# A minibinder interface on a HEPN domain-containing protein

The target was a HEPN domain-containing protein from the TACK group.

Target sequence: MAEEDVTLVTAEEILKYAEEEFEKAIKTRDVMLYRNAADKAFFSMVLAVNSYIYRKMNVTPKSHSERRSLLRKMNREDLRALYSDIMKTLHDEAFYEGVYNPKEAEYAIKQVKKMLEEFKKARATSARRQPHSLRVIDEHTIYTSRESPLPTGRA

Starting binder sequence: SIFDEAEAALDKYENLLPKGLAEGLKKTVKNARKAASESDSEDLKSFYERLVAIFLFMVYDKVRKAQ

The predicted pose of the binder on its target:
Amino acid sequence: MAEEDVTLVTAEEILKYAEEEFEKAIKTRDVMLYRNAADKAFFSMVLAVNSYIYRKMNVTPKSHSERRSLLRKMNREDLRALYSDIMKTLHDEAFYEGVYNPKEAEYAIKQVKKMLEEFKKARATSARRQPHSLRVIDEHTIYTSRESPLPTGRA
Amino acid sequence: SIFDEAEAALDKYENLLPKGLAEGLKKTVKNARKAASESDSEDLKSFYERLVAIFLFMVYDKVRKAQ
């Protein structure tokens, strides 16, 4: 199994725990469980973003700043903004400050889930395309391929 | 350390975990240990320690539910 697949599987499993704990925390008014659920959902997003960046750029970022910078570099300002919003809601407010705002937290958790589903789709599309076999007639052809190269190498 | 504890738990209980998850957790603990050891930031070290604590919780919860 590819490294990014293993990381994404781990992210999905953490999110399942976060969702279960969040639901229970709201039902029982358990503030500690609520904060733990928010923290797990945040970690799920961080791992999922790591998997996505690794697949696209072959690097593993080690900080929030580096992840956001790479998302911007990848022209994914939408994901960078979403990362910041989720970090504010789940990490800063819910986990560290103990802010109890179930509707905002639930929305943030749903956004994490949506993000994971997007990354799963992007991976599945890549896997179906087989190895990079770019056609010469394409404007950005073999230069983006492989490896590796560089091929650039050709190709 | 929390990294040592997590690795020991994963070695001991991996047969009770879904195969993909056990592999994922082992890999992530190894990477987290490396990232924490290379970091000059206490916040970043703490982040990775909390991540591994979550993994340890998950392992024990799944072991408890399995038997």
């Amino acid at each position: 199994m590819a490294e990014e697949d293993v990381t994404l599987v781990t992210a999905e499993e953490i999110l399942k725990y976060a969702e279960e704990e969040f639901e229970k925390a709201i039902k029982t008014r358990d503030v500690m469980l609520y904060r733990n659920a928010a923290d797990k959902a945040f970690f799920s997003m961080v791992l999922a973003v790591n998997s996505y960046i690794y697949r696209k750029m072959n690097v593993t970022p080690k900080s929030h700043s580096e992840r956001r910078s790479l998302l911007r570099k990848m022209n994914r300002e939408d994901l960078r903004a979403l990362y910041s919003d989720i970090m504010k809601t789940l990490h800063d407010e819910a986990f560290y400050e103990g802010v109890y705002n179930p509707k905002e937290a639930e929305y943030a958790i749903k956004q994490v889930k949506k993000m994971l589903e997007e990354f799963k789709k992007a991976r599945a599309t890549s896997a179906r395309r087989q190895p990079h076999s770019l056609r010469v007639i394409d404007e950005h052809t073999i230069y983006t391929s492989r490896e590796s190269p560089l091929p650039t190498g050709r190709a | 350390s929390i990294f040592d504890e997590a690795e020991a738990a994963l070695d001991k209980y991996e047969n009770l975990l879904p195969k993909g998850l056990a592999e994922g957790l082992k890999k992530t603990v190894k990477n987290a240990r490396k990232a924490a050891s290379e970091s000059d930031s206490e916040d970043l070290k703490s982040f990775y320690e909390r991540l591994v604590a979550i993994f340890l919780f998950m392992v024990y919860d799944k072991v408890r539910k399995a038997q």

Every effect reported here rests on a structure prediction model's score for the interface, so structures and outcomes alike were computed, not measured.

## The hydrophobic center and the rim at target E13 and Y17

The first trial combined L51Y and K62M in the binder's third helix, and the variant was far inferior to the starting design by the score. Binder L51 had rested against target F43 and L47, while binder K62 had formed a salt bridge with target E13 and touched Y17. The variant could not be placed reliably on the target. Crowding by the tyrosine and loss of the charge pair were both plausible causes.

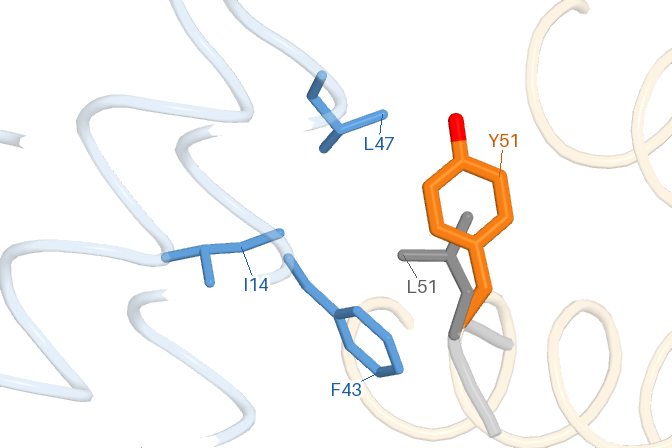
Binder L51Y, with the old side chain in gray, the new one in orange, and target I14, F43 and L47 in blue. Dashes in these pictures mark polar contacts in a single prediction; only those that persist from model to model count as bonds in the text.

L21Y, in the binder's second helix, was predicted to bind more weakly than the starting design. Leucine had lain against target E13, which tyrosine only grazed. The binder shifted, losing a salt bridge and a backbone hydrogen bond to target K62 as well as a contact with target H64. The larger ring apparently disturbed the fit well beyond its own position.

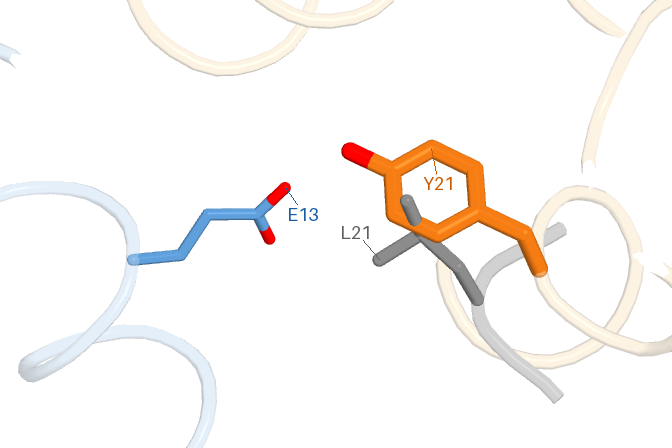
L21Y beside target E13, with the old binder laid onto the new pose.

The third-helix substitution D61Q was computed to be unfavorable. Aspartate had both touched target Y17 and hydrogen-bonded to it, whereas glutamine kept only the packing, in a shifted pose. A carboxylate was probably the better partner for the tyrosine hydroxyl, and a new contact between binder M58 and target T10 did not compensate.

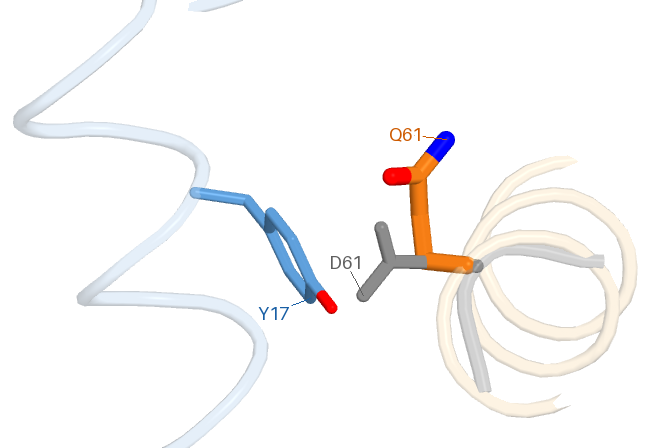
D61Q beside target Y17, with the old binder laid onto the new pose.

## The target's N-terminal helix

With G20K in its second helix, the binder was predicted to bind far more tightly than the starting design. Glycine had scarcely reached target V9. Lysine lay against both V6 and V9, and binder T28 gained a contact with target L47. The methylene groups of lysine can cover hydrophobic side chains while its charge stays in water, which may explain the gain, as may its greater preference for a helix. This variant became the best design so far.

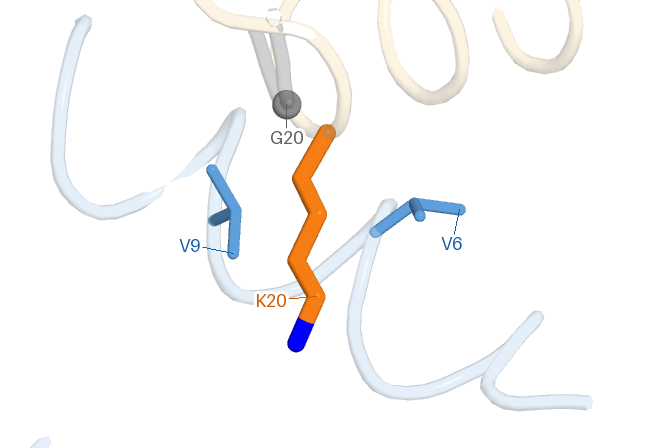
G20K with target V6 and V9.

## The surface around target D39 and F43

Adding L25Q and R50F to the G20K design was computed to be highly unfavorable. Binder L25, in the second helix, had only brushed target T10. Binder R50, in the third, had made a salt bridge with target D39, a hydrogen bond to Y96 and contacts with F43 and F95. No dependable pose emerged. Phenylalanine could not supply the polar bonds of arginine, but glutamine might also have disturbed the binder's own packing.

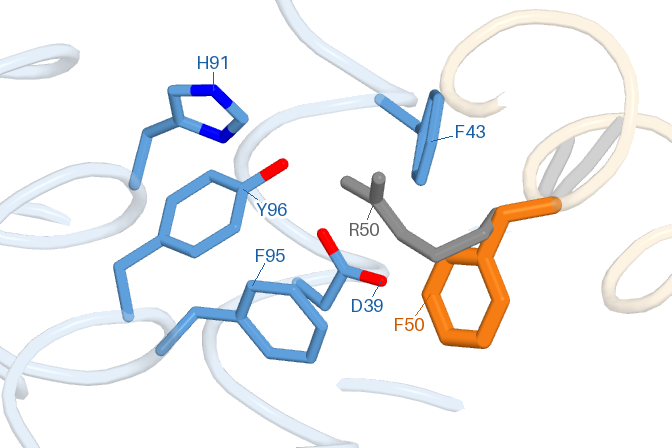
R50F with target D39, F43, H91, F95 and Y96, the variant laid onto the earlier design's pose.

L51F alone was inferior by the score to the best design so far. Phenylalanine met the same target residues as leucine, F43 and L47, so the contacts did not explain the difference. A rigid ring may have fitted this space less well than a branched aliphatic chain.

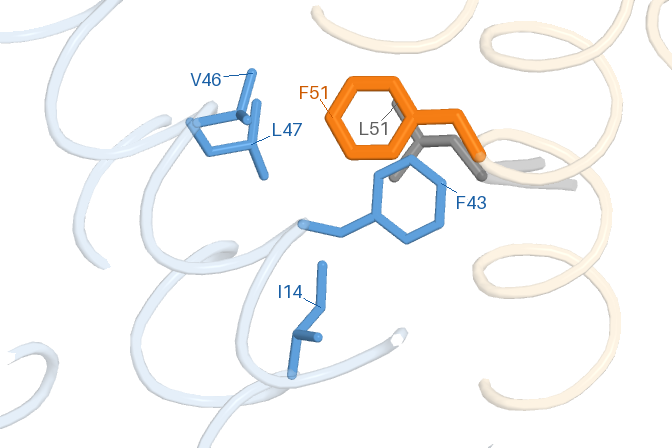
L51F among target I14, F43, V46 and L47.

The next trial paired L51F with the second-helix substitution E23K, and weaker binding was predicted. Binder residue 23 still touched target V6, and residue 51 still touched F43 and L47. Target T10 lost its contact with binder F55 and met L21 and L25 instead. Since L51F had been unfavorable alone, it could have accounted for the decline without any harm from the charge reversal.

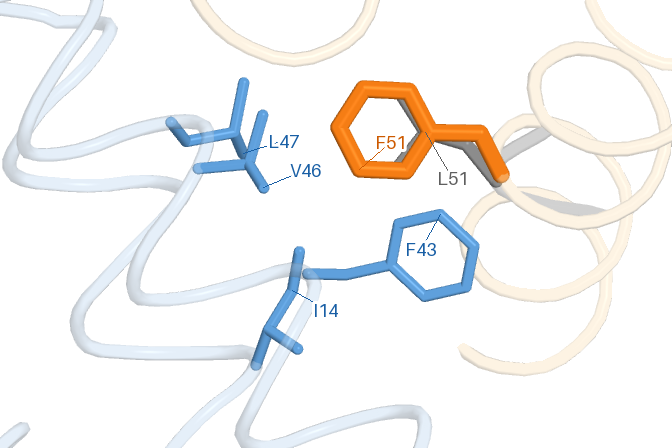
L51F in the double variant, with target I14, F43, V46 and L47.

K27L in the second helix and I54F in the third together gave a design that was superior by the score. Leucine at 27 replaced a hydrogen bond to the backbone of target E3 with packing against that residue. Isoleucine at 54 had touched target K40 and F43, and phenylalanine kept both while also reaching I14 and Y17. Elsewhere, binder N31 gained packing against target T60, and binder K34 and E38 against target K62, although binder R50 left target F43 and binder L51 and F55 left target L47.

The wider reach of the ring was a plausible source of the gain, but neither substitution was tested alone. Both were carried forward with G20K as the best design so far.

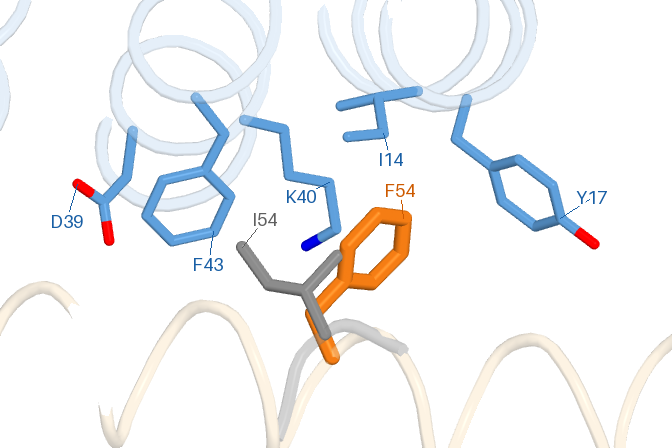
I54F with target I14, Y17, D39, K40 and F43.

## Along the binder's third helix

L44E left the score essentially unchanged and was not retained. Like leucine, glutamate lay against target S63 and H64, and it added a hydrogen bond to the H64 backbone. Binder D43 also gained a hydrogen bond to target Y96, and binder R50 returned to F43. The cost of taking a carboxylate partly out of water may have offset these additions.

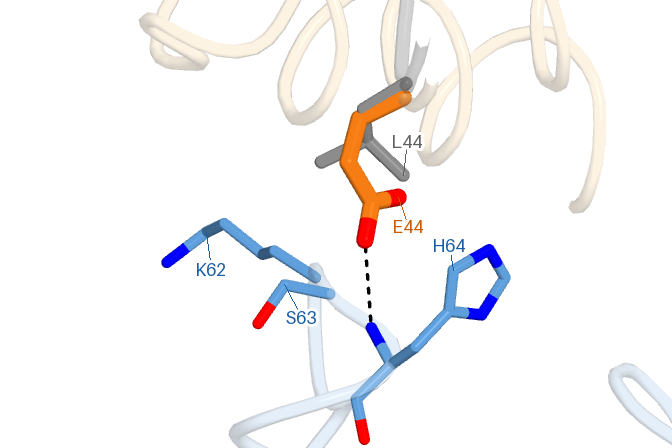
L44E beside target K62, S63 and H64.

The combination of R50N and L51Y was computed to be unfavorable. Asparagine lost the salt bridge to target D39 and only skimmed F95. Where leucine had touched target F43 alone, tyrosine also packed against D39 and K40, hydrogen-bonding to both backbones and to the D39 side chain. The pose shifted, however, separating binder F54 from target F43 and breaking the bond from binder Y48 to the backbone of target K62. The new hydrogen bonds seemingly did not repay these losses.

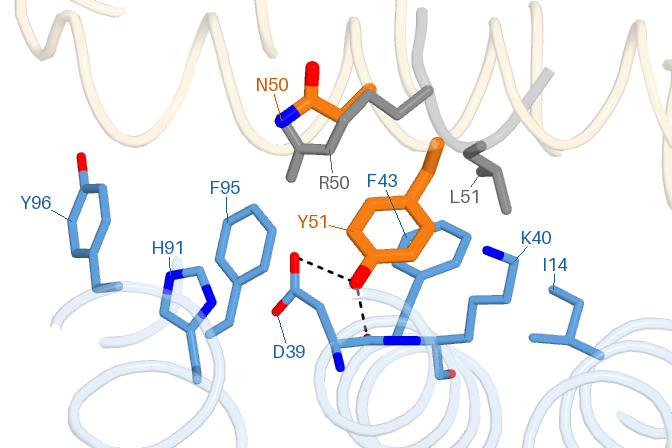
L51Y and R50N with target I14, D39, K40, F43, H91, F95 and Y96.

The F47V variant was predicted to bind more weakly than the best design so far. Phenylalanine had spanned target F42, F43, V46 and H64, whereas valine reached only F43. Its neighbors suffered too, with binder L44 leaving target S63, Y48 losing a hydrogen bond to target R67, and F54 leaving target F43. This site appeared to need size as well as hydrophobicity.

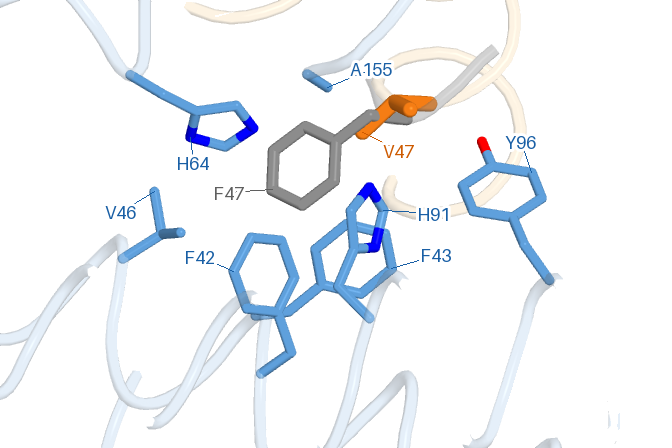
F47V with target F42, F43, V46, H64, H91, Y96 and A155.

K34E in the second helix and F55L in the third were together neutral by the score, and neither was kept. Binder K34 had touched target K62 despite their like charges, and glutamate formed no stable contact in its place. Leucine at 55 held on to target I14 but gave up T10. Reversing the charge removed a possible repulsion without producing a salt bridge.

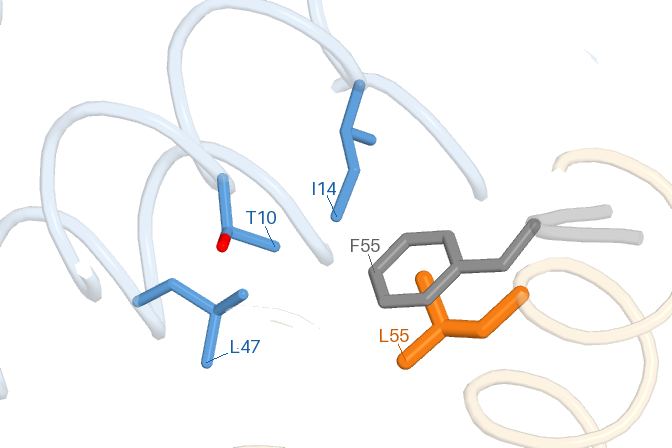
F55L in the double variant, with target T10, I14 and L47.

A variant carrying R50M and F54D was far inferior by the score. Binder R50 had paired with target D39 and touched F95, while binder F54 had covered target I14, Y17, K40 and F43. The new pose was too uncertain to interpret. Methionine could not form the salt bridge, and aspartate would have brought a negative charge to a largely nonpolar patch near D39, so either could have been responsible.

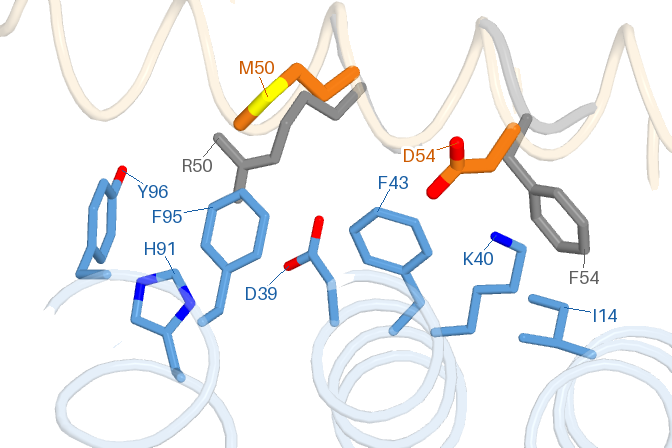
F54D and R50M with target I14, D39, K40, F43, H91, F95 and Y96, the variant laid onto the earlier design's pose.

On its own, F55L was predicted to bind about as tightly as the best design so far, which kept its phenylalanine. Leucine again preserved the contact with target I14 and lost the one with T10. This suggested that the reach to T10 mattered little, and that K34E had also been close to neutral in the earlier pair.

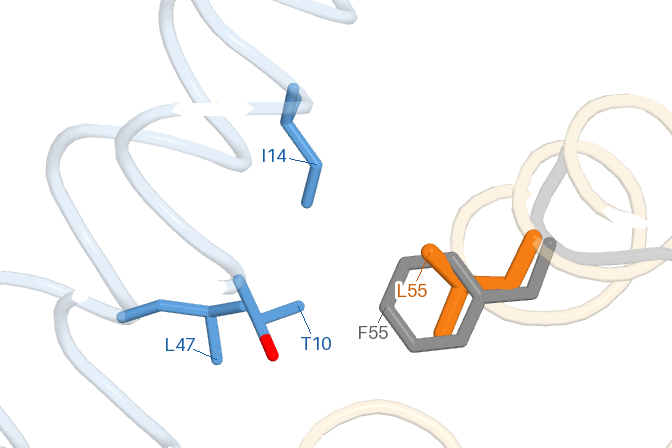
F55L alone, with target T10, I14 and L47.

## The binder's second helix and the target loop from T60 to S63

G24N in the second helix, together with Y48R in the third, was computed to be strongly unfavorable. Glycine had made only glancing contact with target V6 and T10. Tyrosine had lain against target K62 and hydrogen-bonded to its backbone and to R67. The binder adopted a different pose, with N24 touching target L47 and hydrogen-bonding to target N50, and R48 pairing with target D39 and touching F95. Either added bulk at 24 or loss of the tyrosine's hold on the loop might have displaced it.

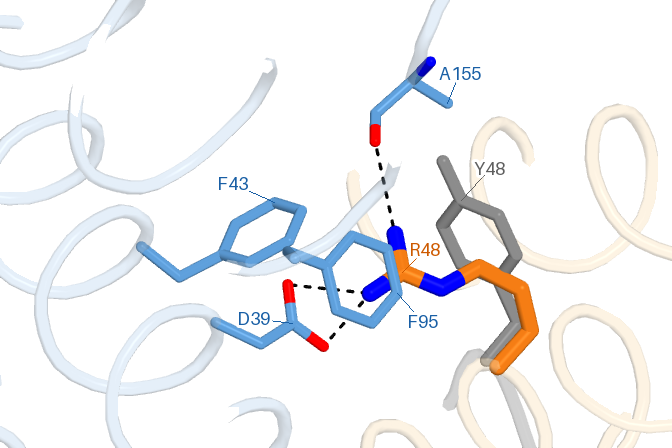
Y48R with target D39, F43, F95 and A155, the old binder laid onto the new pose.

For G24Q combined with L44Y, much weaker binding was predicted. The binder again sat differently on the target. Glutamine only brushed target V6 and V9, and residue 44 left target S63 and H64 for L150, near the C-terminus. Both trials that enlarged G24 changed the pose, consistent with a lack of room there, although each included another substitution that could have been the cause.

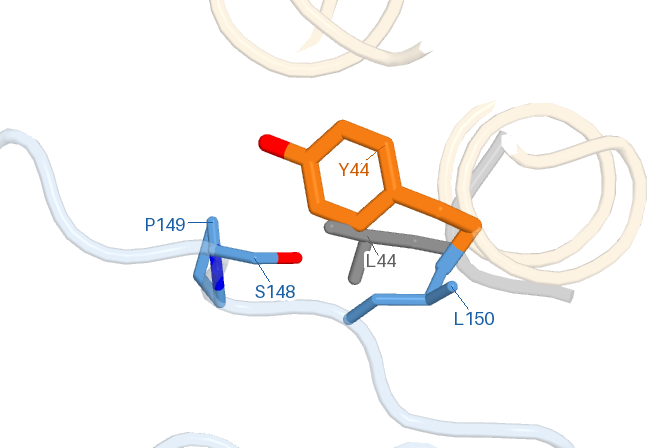
L44Y with target S148, P149 and L150, the old binder laid onto the new pose.

A35K in the second helix and D61E in the third made the design far inferior by the score. Lysine kept alanine's contact with target K62 and added a hydrogen bond to the backbone of P61, while glutamate preserved both the packing and the hydrogen bond at target Y17. However, binder N31 lost its packing against target T60, as did binder K34 and E38 against target K62. Another positive charge beside that lysine may have unsettled the loop contacts, though they did not fully explain so large a decline.

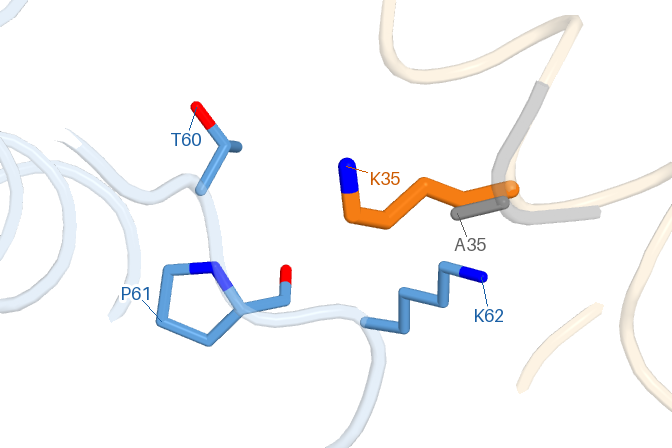
A35K beside target T60, P61 and K62.

Pairing E23K with F55L made no appreciable difference to the score, and the pair was not adopted. Binder residue 23 moved from target V6 to M1, and leucine at 55 again touched I14 without T10. Both positions seemed tolerant of these changes, supporting the inference that L51F had caused the decline when it accompanied E23K.

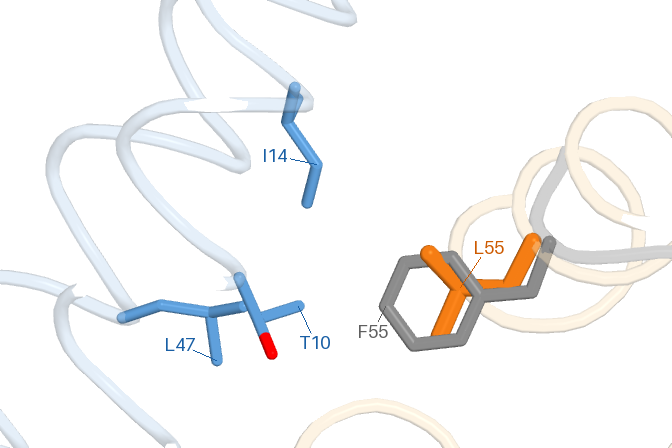
F55L in the variant that also carried E23K, with target T10, I14 and L47.

## The interface as a whole

The best design overall carried G20K, K27L and I54F. Its interface was modelled with confidence, and it was predicted to bind far more tightly than the starting design.

Final binder sequence: SIFDEAEAALDKYENLLPKKLAEGLKLTVKNARKAASESDSEDLKSFYERLVAFFLFMVYDKVRKAQ

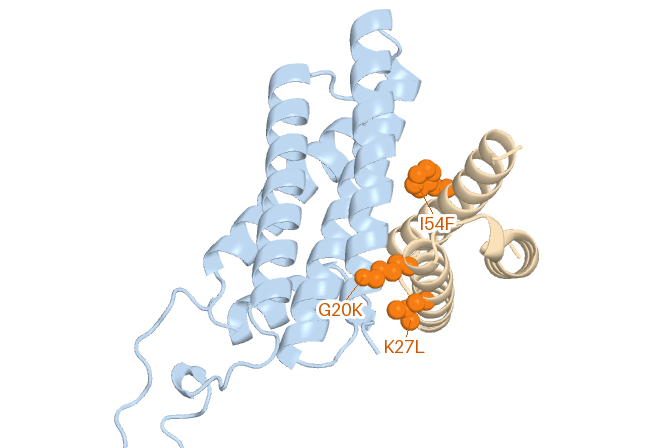
The whole final complex, with the target in pale blue, the binder in pale orange and the side chains that differ from the start as orange spheres.

The predictions favored a binder whose third helix covered the hydrophobic surface around target F43 and I14 with side chains of the appropriate size. This meant an aromatic ring at 47, leucine at 51 and, in company with L27, phenylalanine at 54. Either leucine or phenylalanine served at 55. On the second helix, lysine at 20 lay across target V6 and V9 and gave the clearest gain from a single substitution.

Polar contacts framed this center in the favored design. Binder R50 paired with target D39, binder D61 with target Y17, and binder K62 with target E13, while binder E38 and Y48 held the loop at target K62. Of these positions only 61 was changed alone, so support for the others was less direct.

The predictions argued against aromatic rings at binder positions 21 and 51, a small side chain at 47 and a neutral amide at 61. Paired substitutions also cast doubt on a negative charge at 54, added bulk at 24, lysine at 35 and removal of the arginine at 50. Extra hydrogen bonds did not by themselves improve a design, and the favored variants extended the packing while preserving the pose.